Mutations in a nanobody modelled against Immunity protein 8

The target was Immunity protein 8 from Bacteroidota, with the sequence: MIPEIFKQDTNLDILVFGFDVNVNYVYNWPSKRIDEKEPTVVHLEFRSDSQIIPGTGYRSHFLFSAFLTRCGYGSIQELAVALGEHLAIENGYEPPQAEQQLSLF

The starting nanobody, numbered sequentially like the target, was: QVQLVESGGGLVQPGGSLRLSCAASGFIFSYFDMGWYRQAPGKQRELVARFFSDGRTYYADSVKGRFTISGDNAKNTVYLQMNSLKPEDTAVYYCNARGPNPDNPFGNLEYWGQGTQVTVSS

Co-folded model of the target and the binder:
Amino acid sequence: MIPEIFKQDTNLDILVFGFDVNVNYVYNWPSKRIDEKEPTVVHLEFRSDSQIIPGTGYRSHFLFSAFLTRCGYGSIQELAVALGEHLAIENGYEPPQAEQQLSLF
Amino acid sequence: QVQLVESGGGLVQPGGSLRLSCAASGFIFSYFDMGWYRQAPGKQRELVARFFSDGRTYYADSVKGRFTISGDNAKNTVYLQMNSLKPEDTAVYYCNARGPNPDNPFGNLEYWGQGTQVTVSS
Repeated sequence: MIPEIFKQDTNLDILVFGFDVNVNYVYNWPSKRIDEKEPTVVHLEFRSDSQIIPGTGYRSHFLFSAFLTRCGYGSIQELAVALGEHLAIENGYEPPQAEQQLSLF
Repeated sequence: QVQLVESGGGLVQPGGSLRLSCAASGFIFSYFDMGWYRQAPGKQRELVARFFSDGRTYYADSVKGRFTISGDNAKNTVYLQMNSLKPEDTAVYYCNARGPNPDNPFGNLEYWGQGTQVTVSS
């Protein structure tokens, strides 16, 4: 059972490693689904003027809503921050603690 | 088997027009957004335009007002209408599809076509 807090469309301003990121969250994508038997997909759109979001400062992300049943996040904001941090690291961002780390590779 | 097949590239003079097509198969088209990227020699691949399944679009600033992306869900095909072409638009244009990964909610499935060459030269 998906927690009710995820069953909404919303726009959020979050911090990803200290950088401002705007997130547009859509629970039931696409909203005009013809076949109601198909699984629900969540769509997030990340936008930032900083380098923290890959490419041109825009990144879409999709996930099947079944993940939300047991994802362990308490809010859309927590989910969005976790996804944004994952995307940033996947794009090569090194978190601020890296400057004191001796990652010699 | 997933396939993205681009067509419609070619040689055109500055100010000319081309229409690219990308026919998709092997995945549930309604779950994926479609996009066009381009890569010029010696440069990194860059996003040109995206077409979302709900009909919304996104364009890179360098092509706004000149390029139009559209889709035909019945044919599983996305198009890129390119008008007022400039020499700077010369590149290989790649079709891209991105959608949910059933095995990893933090990742997306991503597919690429083989590319079609667009050359703008007088």

All structures and binding changes were computed by structure prediction, and none was measured experimentally.

The first trial changed nanobody Asp54 to Ile in CDR2 and Phe106 to Thr in CDR3. Asp54 had rested on target Trp29, while Phe106 had packed against target Tyr73, Ala82, Leu83 and His86. Predicted affinity fell sharply, and no reliable pose emerged. Threonine probably could not fill that largely hydrophobic site, although either mutation could have been responsible.

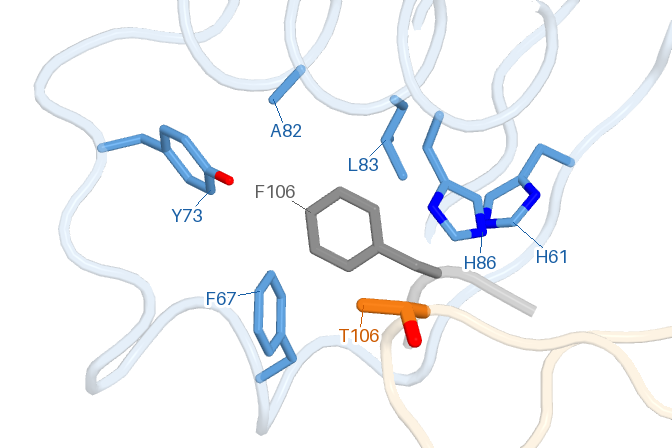
Phe106 to Thr, overlaid on the earlier pose near target Tyr73, Leu83 and His86, with the old side chain gray, the new one orange and target residues blue. The close-ups each come from a single predicted structure, whose polar contacts are dashed; the text follows the consensus of the predictions, so the two can differ.

Trial 2 paired Phe106 to Ala with Asp33 to Asn in CDR1, where the aspartate had hydrogen-bonded to target Ser60 and touched Phe62. Again predicted affinity fell steeply, leaving the binding mode uncertain. Losing the ring at 106 was the likely common cause, though the lost charge may have contributed.

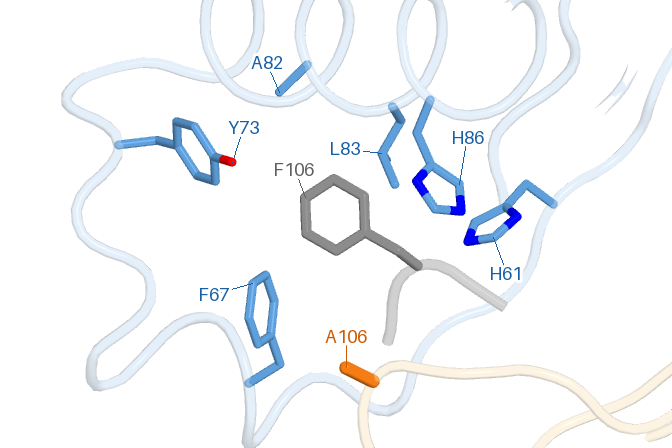
Phe106 to Ala, overlaid on the earlier pose near target Tyr73, Leu83 and His86.

Trial 3 combined Tyr31 to Asn in CDR1 with Arg98 to Leu in CDR3. The tyrosine had contacted target Glu38, Pro39, Val41 and Phe64, hydrogen-bonding to the Pro39 backbone, and the arginine had sat near target Arg59. Predicted affinity fell, and the complex could not be modelled with confidence. Losing the tyrosine's packing may have outweighed any relief from charge repulsion.

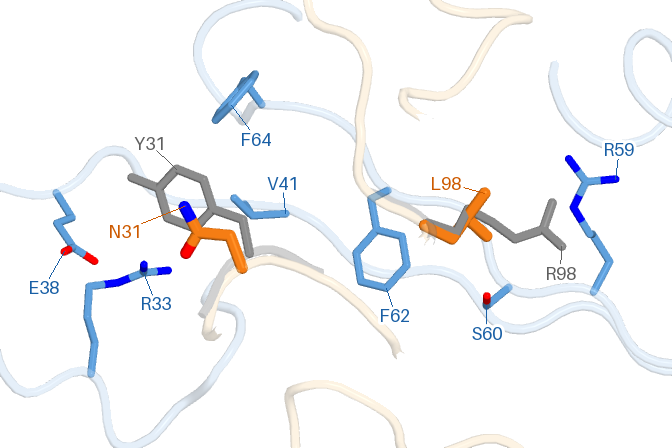
Tyr31 to Asn and Arg98 to Leu, overlaid on the earlier pose near target Val41, Arg59 and Phe64.

Trial 4 tested Arg98 to Asn alone, replacing the positive charge beside target Arg59. Predicted affinity rose, and this variant became the incumbent. Asn98 only grazed target Phe62, but nanobody Asn108 gained a hydrogen bond to the target Ser60 backbone, and Phe106 traded target Tyr73 for Phe67. Removing the repulsion probably let CDR3 settle against the target strand.

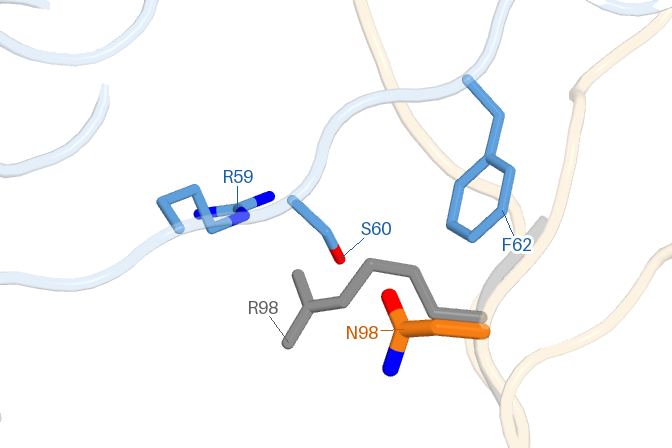
Arg98 to Asn beside target Arg59, Ser60 and Phe62.

Trial 5 introduced Ser53 to Tyr in CDR2 and Asn98 to Val. The serine had hydrogen-bonded to target Trp29, and the asparagine had lain at the edge of target Phe62. The result was a fall in predicted affinity. Both new residues packed on target Phe62, and Tyr53 hydrogen-bonded to target His43, but nanobody Asp54, Phe106 and Asn108 each lost a contact. The added bulk may have displaced these neighbours.

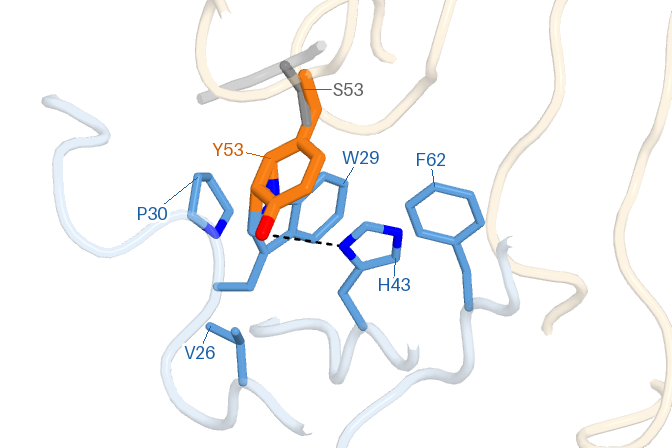
Ser53 to Tyr among target Trp29, His43 and Phe62.

In trial 6, Gly99 to Ser accompanied Asn101 to Gly, at CDR3 positions that had only brushed target Phe62 and Phe64, respectively. Predicted affinity fell substantially, with no dependable pose. Such light contacts did not explain the loss, but relocating a glycine could have altered the loop's preferred shape.

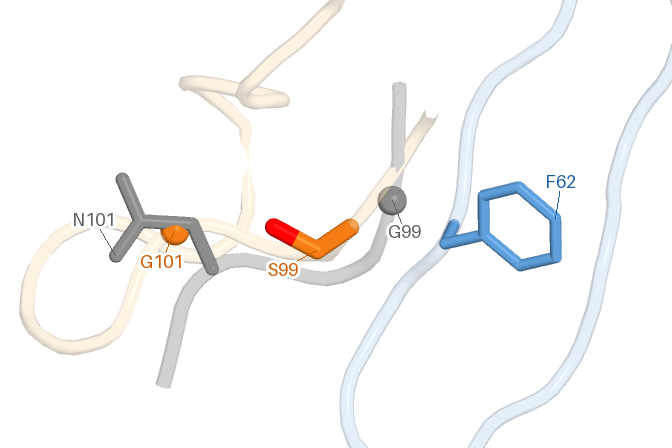
Gly99 to Ser and Asn101 to Gly near target Phe62.

Trial 7 made Tyr31 to Glu and Pro105 to Ala. In the incumbent, Tyr31 had packed on target Pro30 and Val41, while CDR3 Pro105 had packed on target Phe67 and formed a backbone hydrogen bond to His61. A large fall in predicted affinity followed, and the placement became uncertain. Glutamate near target Glu38 and a less rigid CDR3 were both plausible causes.

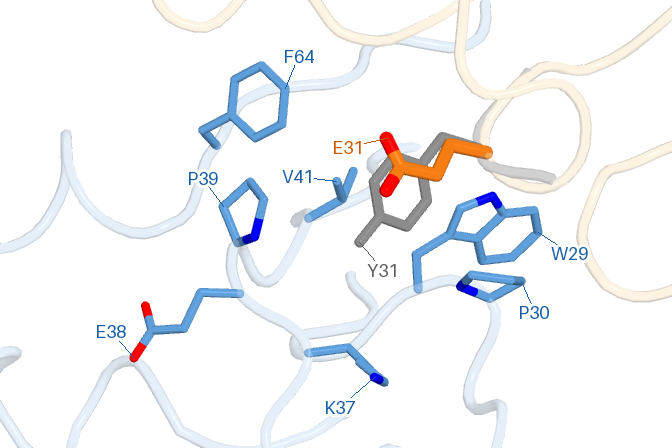
Tyr31 to Glu, overlaid on the earlier pose near target Pro30, Glu38 and Val41.

Trial 8 changed Ser30 to His in CDR1, where the serine had scarcely reached target Pro30 and Lys32. Predicted affinity was essentially unchanged, and the incumbent stayed. The histidine packed on target Ile34 and hydrogen-bonded to Glu38, but contacts with this probably exposed loop brought no evident gain.

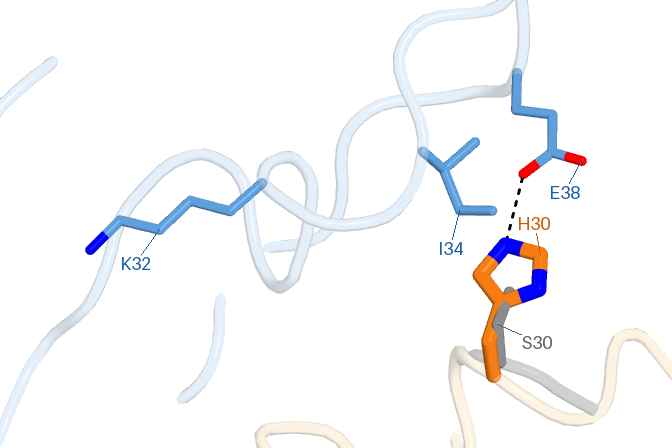
Ser30 to His beside target Lys32, Ile34 and Glu38.

The single mutation in trial 9 was Gly99 to Trp, at the fringe of target Phe62. Predicted affinity fell. The indole packed on target Val41 and Phe64, but the nanobody shifted, losing the hydrogen bonds from Pro105 to target His61 and from Asn108 to target Ser60. Accommodating the ring apparently disturbed the fit along the strand.

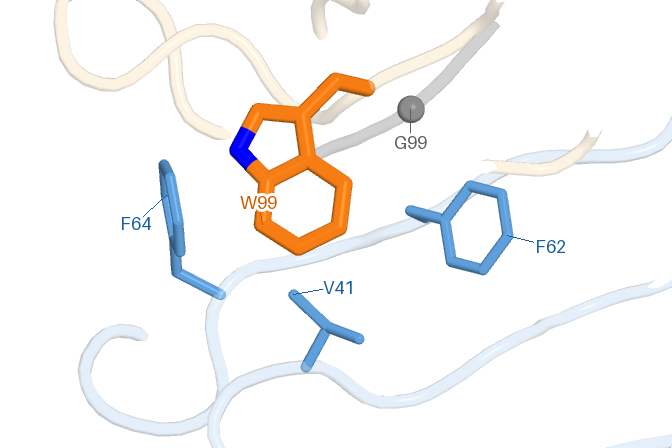
Gly99 to Trp beside target Val41, Phe62 and Phe64.

Trial 10 joined Ser53 to Asn, at the contact with target Trp29, to Pro105 to Thr, at the contacts with target His61 and Phe67. Predicted affinity fell far below the incumbent's, and no convincing pose was found. As in trial 7, proline's backbone constraint may have been needed, though neither trial isolated it.

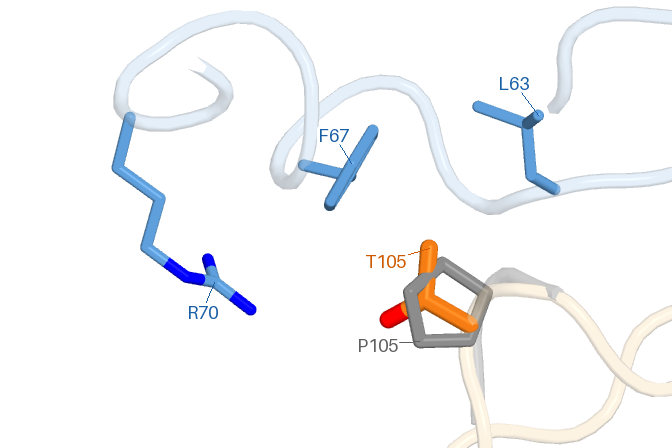
Pro105 to Thr near target Leu63, Phe67 and Arg70.

Trial 11 brought together Arg56 to Ser in CDR2 and Phe106 to Ser. Arg56 had formed a salt bridge with target Glu45, close to Arg47, and Phe106 had packed on target Phe67, Leu83 and His86. Predicted affinity fell heavily, without a trustworthy pose. Serine presumably replaced neither the charge pair nor the hydrophobic packing.

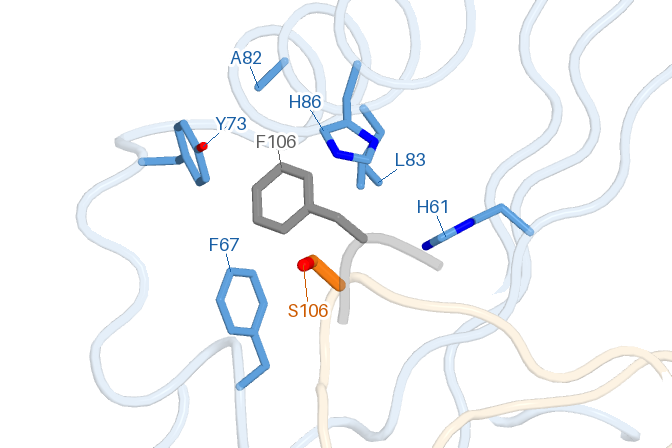
Phe106 to Ser, overlaid on the earlier pose near target Phe67, Leu83 and His86.

Trial 12 examined Arg56 to Tyr by itself, at the salt bridge with target Glu45. The fall in predicted affinity was large. Tyr56 found no stable partner, while nanobody Ser53 lost its bond to target Trp29 and Asn108 its packing on target Phe62. This suggested that the salt bridge anchored CDR2 despite the nearby target Arg47.

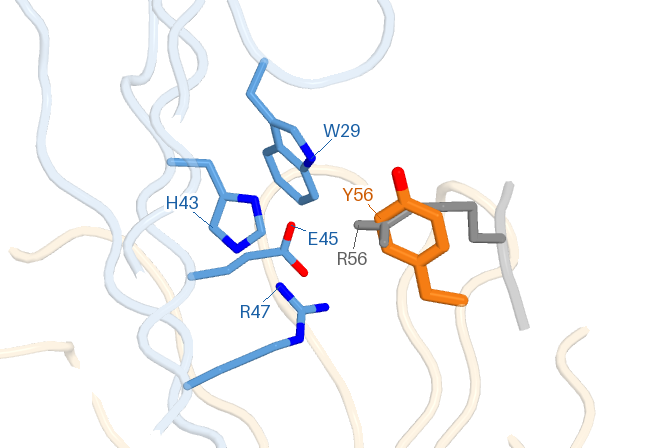
Arg56 to Tyr near target His43, Glu45 and Arg47.

Trial 13 made Tyr31 to Val, where the ring had met target Pro30, Val41 and Pro39, and Gly99 to Val, beside target Phe62. Predicted affinity fell. Val31 packed on target Trp29, Val41 and Phe62, Val99 made little contact, and the pose moved, breaking the bond from nanobody Asn108 to target Ser60. Valine's inability to hydrogen-bond to target Pro39, or its stiffening of CDR3, could have contributed.

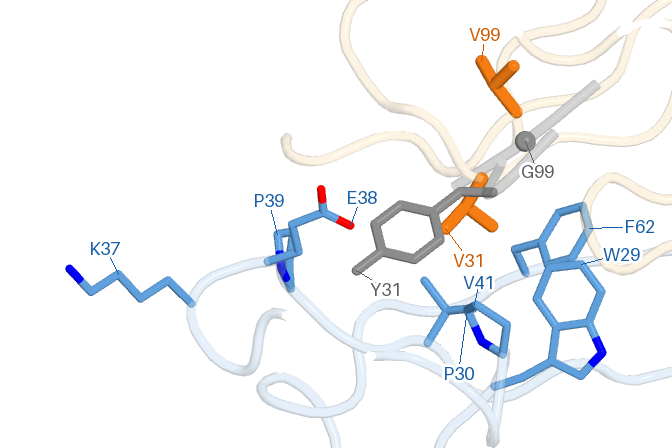
Tyr31 to Val and Gly99 to Val among target Trp29, Val41 and Phe62.

Trial 14 combined Tyr31 to Trp with Asn108 to Tyr in CDR3. Tyr31 had hydrogen-bonded to the backbone of target Pro39, and Asn108 to that of target Ser60 and Phe62. Predicted affinity fell sharply, and the orientation was unresolved. The larger rings probably could not reproduce those bonds.

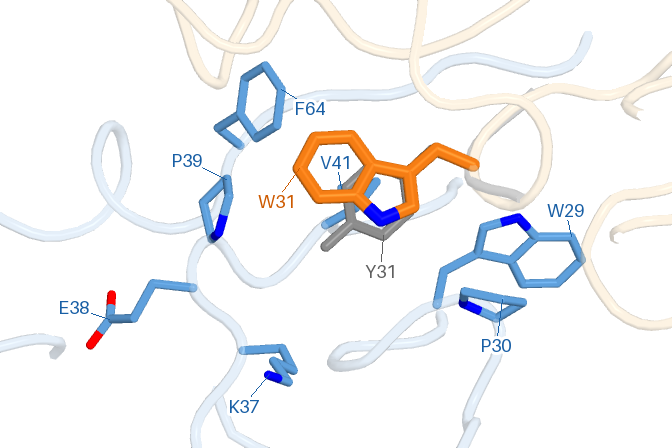
Tyr31 to Trp, overlaid on the earlier pose near target Pro30, Pro39 and Val41.

Trial 15 tested Asp54 to Glu, against target Trp29, with Pro100 to Leu in CDR3, against target Val41, Phe62 and Phe64. Predicted affinity fell. Glu54 hydrogen-bonded to target Trp29 and Leu100 additionally reached target Leu63, but nanobody Ser53 lost its bond to Trp29, and Asp33 and Asn108 lost their packing on target Phe62. The longer side chains may have crowded out existing contacts.

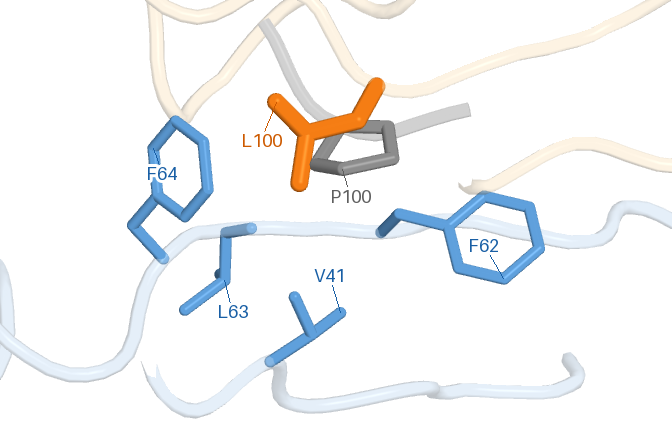
Pro100 to Leu against target Val41, Phe62, Leu63 and Phe64.

Trial 16 changed only Gly99 to Glu, next to target Phe62. Predicted affinity fell steeply, and no pose was well supported. Every replacement here had fared poorly, suggesting that the loop needed glycine's flexibility, and a charge beside aromatic target residues probably added a further penalty.

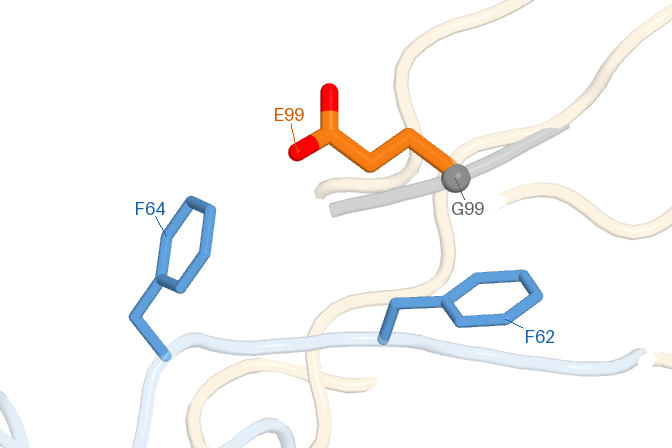
Gly99 to Glu, overlaid on the earlier pose near target Phe62 and Phe64.

Trial 17 paired Ser53 to Gly with Gly107 to Arg in CDR3. The serine had hydrogen-bonded to target Trp29, and the glycine had lightly touched target His61 and Phe62. A rise in predicted affinity made this the incumbent. Gly53 made little contact, nanobody Asp54 took over the bond to target Trp29, and Arg107 packed on target His86, although Phe106 lost target Phe67. Extra room in CDR2 or the added helix contact could have accounted for the gain.

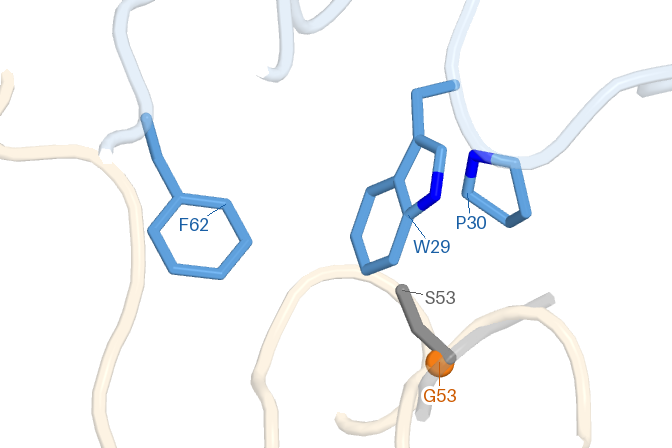
Ser53 to Gly beside target Trp29, Pro30 and Phe62.

Trial 18 combined Ser30 to His, where the serine now skimmed target Trp29 and Pro30, with Leu109 to Ala at a CDR3 position lacking a persistent target contact. Predicted affinity rose, and both mutations were carried forward. His30 packed on target Pro30 and Ile34 and hydrogen-bonded to Glu38 and the Lys32 backbone. Nanobody Ile28 reached target Glu38 and Phe106 regained target Phe67, while Asp54 lost its hydrogen bond. Because His30 alone had been neutral, the gain may have depended on the trial 17 mutations or an indirect effect of Ala109.

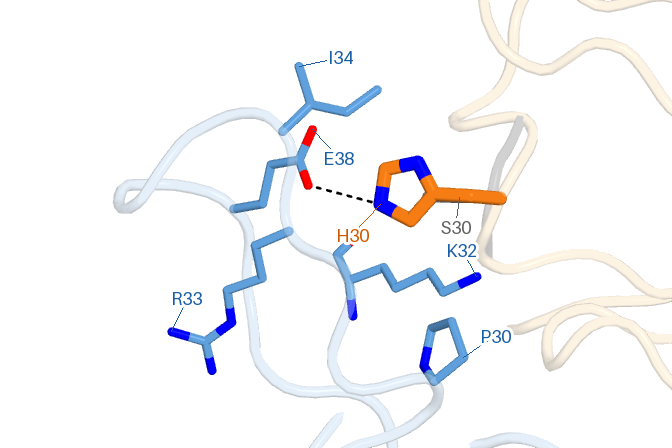
Ser30 to His among target Pro30, Lys32, Ile34 and Glu38.

Trial 19 made His30 to Val, at those target loop contacts, and Asp33 to Phe, where the aspartate had touched target Phe62. Predicted affinity fell by a wide margin. Val30 merely grazed target Ser31. Phe33 packed on target Trp29, His43 and Phe62, but nanobody Ile28, Phe52 and Phe106 each lost a contact. The missing hydrogen bonds, the added bulk, or both probably loosened the fit.

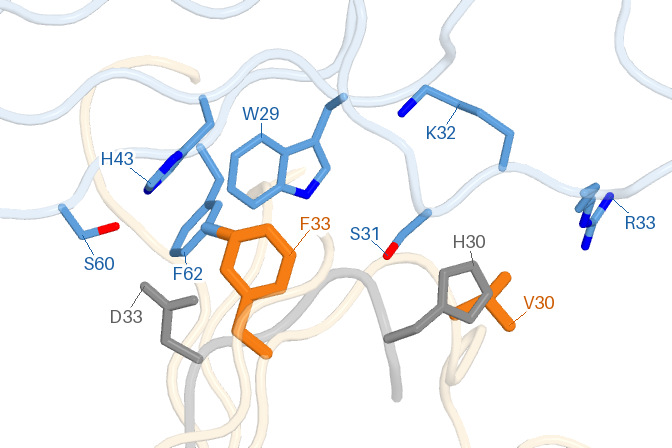
His30 to Val and Asp33 to Phe near target Trp29, Ser31, His43 and Phe62.

The best design came from trial 18 and carried Ser30 to His, Ser53 to Gly, Arg98 to Asn, Gly107 to Arg and Leu109 to Ala. Its predicted affinity was far above the starting nanobody's, and its confidently modelled interface included a salt bridge from Arg107 to target Glu90. Its sequence was: QVQLVESGGGLVQPGGSLRLSCAASGFIFHYFDMGWYRQAPGKQRELVARFFGDGRTYYADSVKGRFTISGDNAKNTVYLQMNSLKPEDTAVYYCNANGPNPDNPFRNAEYWGQGTQVTVSS

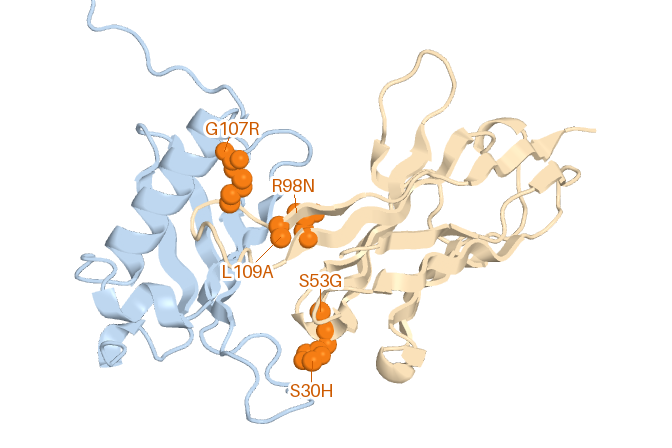
The final complex, with the target pale blue, the nanobody pale orange and side chains differing from the start as orange spheres.

Overall, the predictions favored a CDR3 fitted along target Ser60 to Phe64, with a flexible Gly99, prolines at 100 and 105, and Asn108 bonding to the target backbone. They favored an aromatic Phe106 against the target helices, Tyr31 at target Pro39 and Val41, and a polar His30 by target Glu38, although these rested largely on paired mutations. Charge was best placed opposite target acids, with Arg56 at Glu45 and, less certainly, Arg107 at Glu90, while neutral Asn98 suited the approach to target Arg59. The features to avoid were positive charge at nanobody position 98, side chains at 99, small residues at 106, and bulk at 33 or 53 that appeared to win new contacts at the expense of established ones.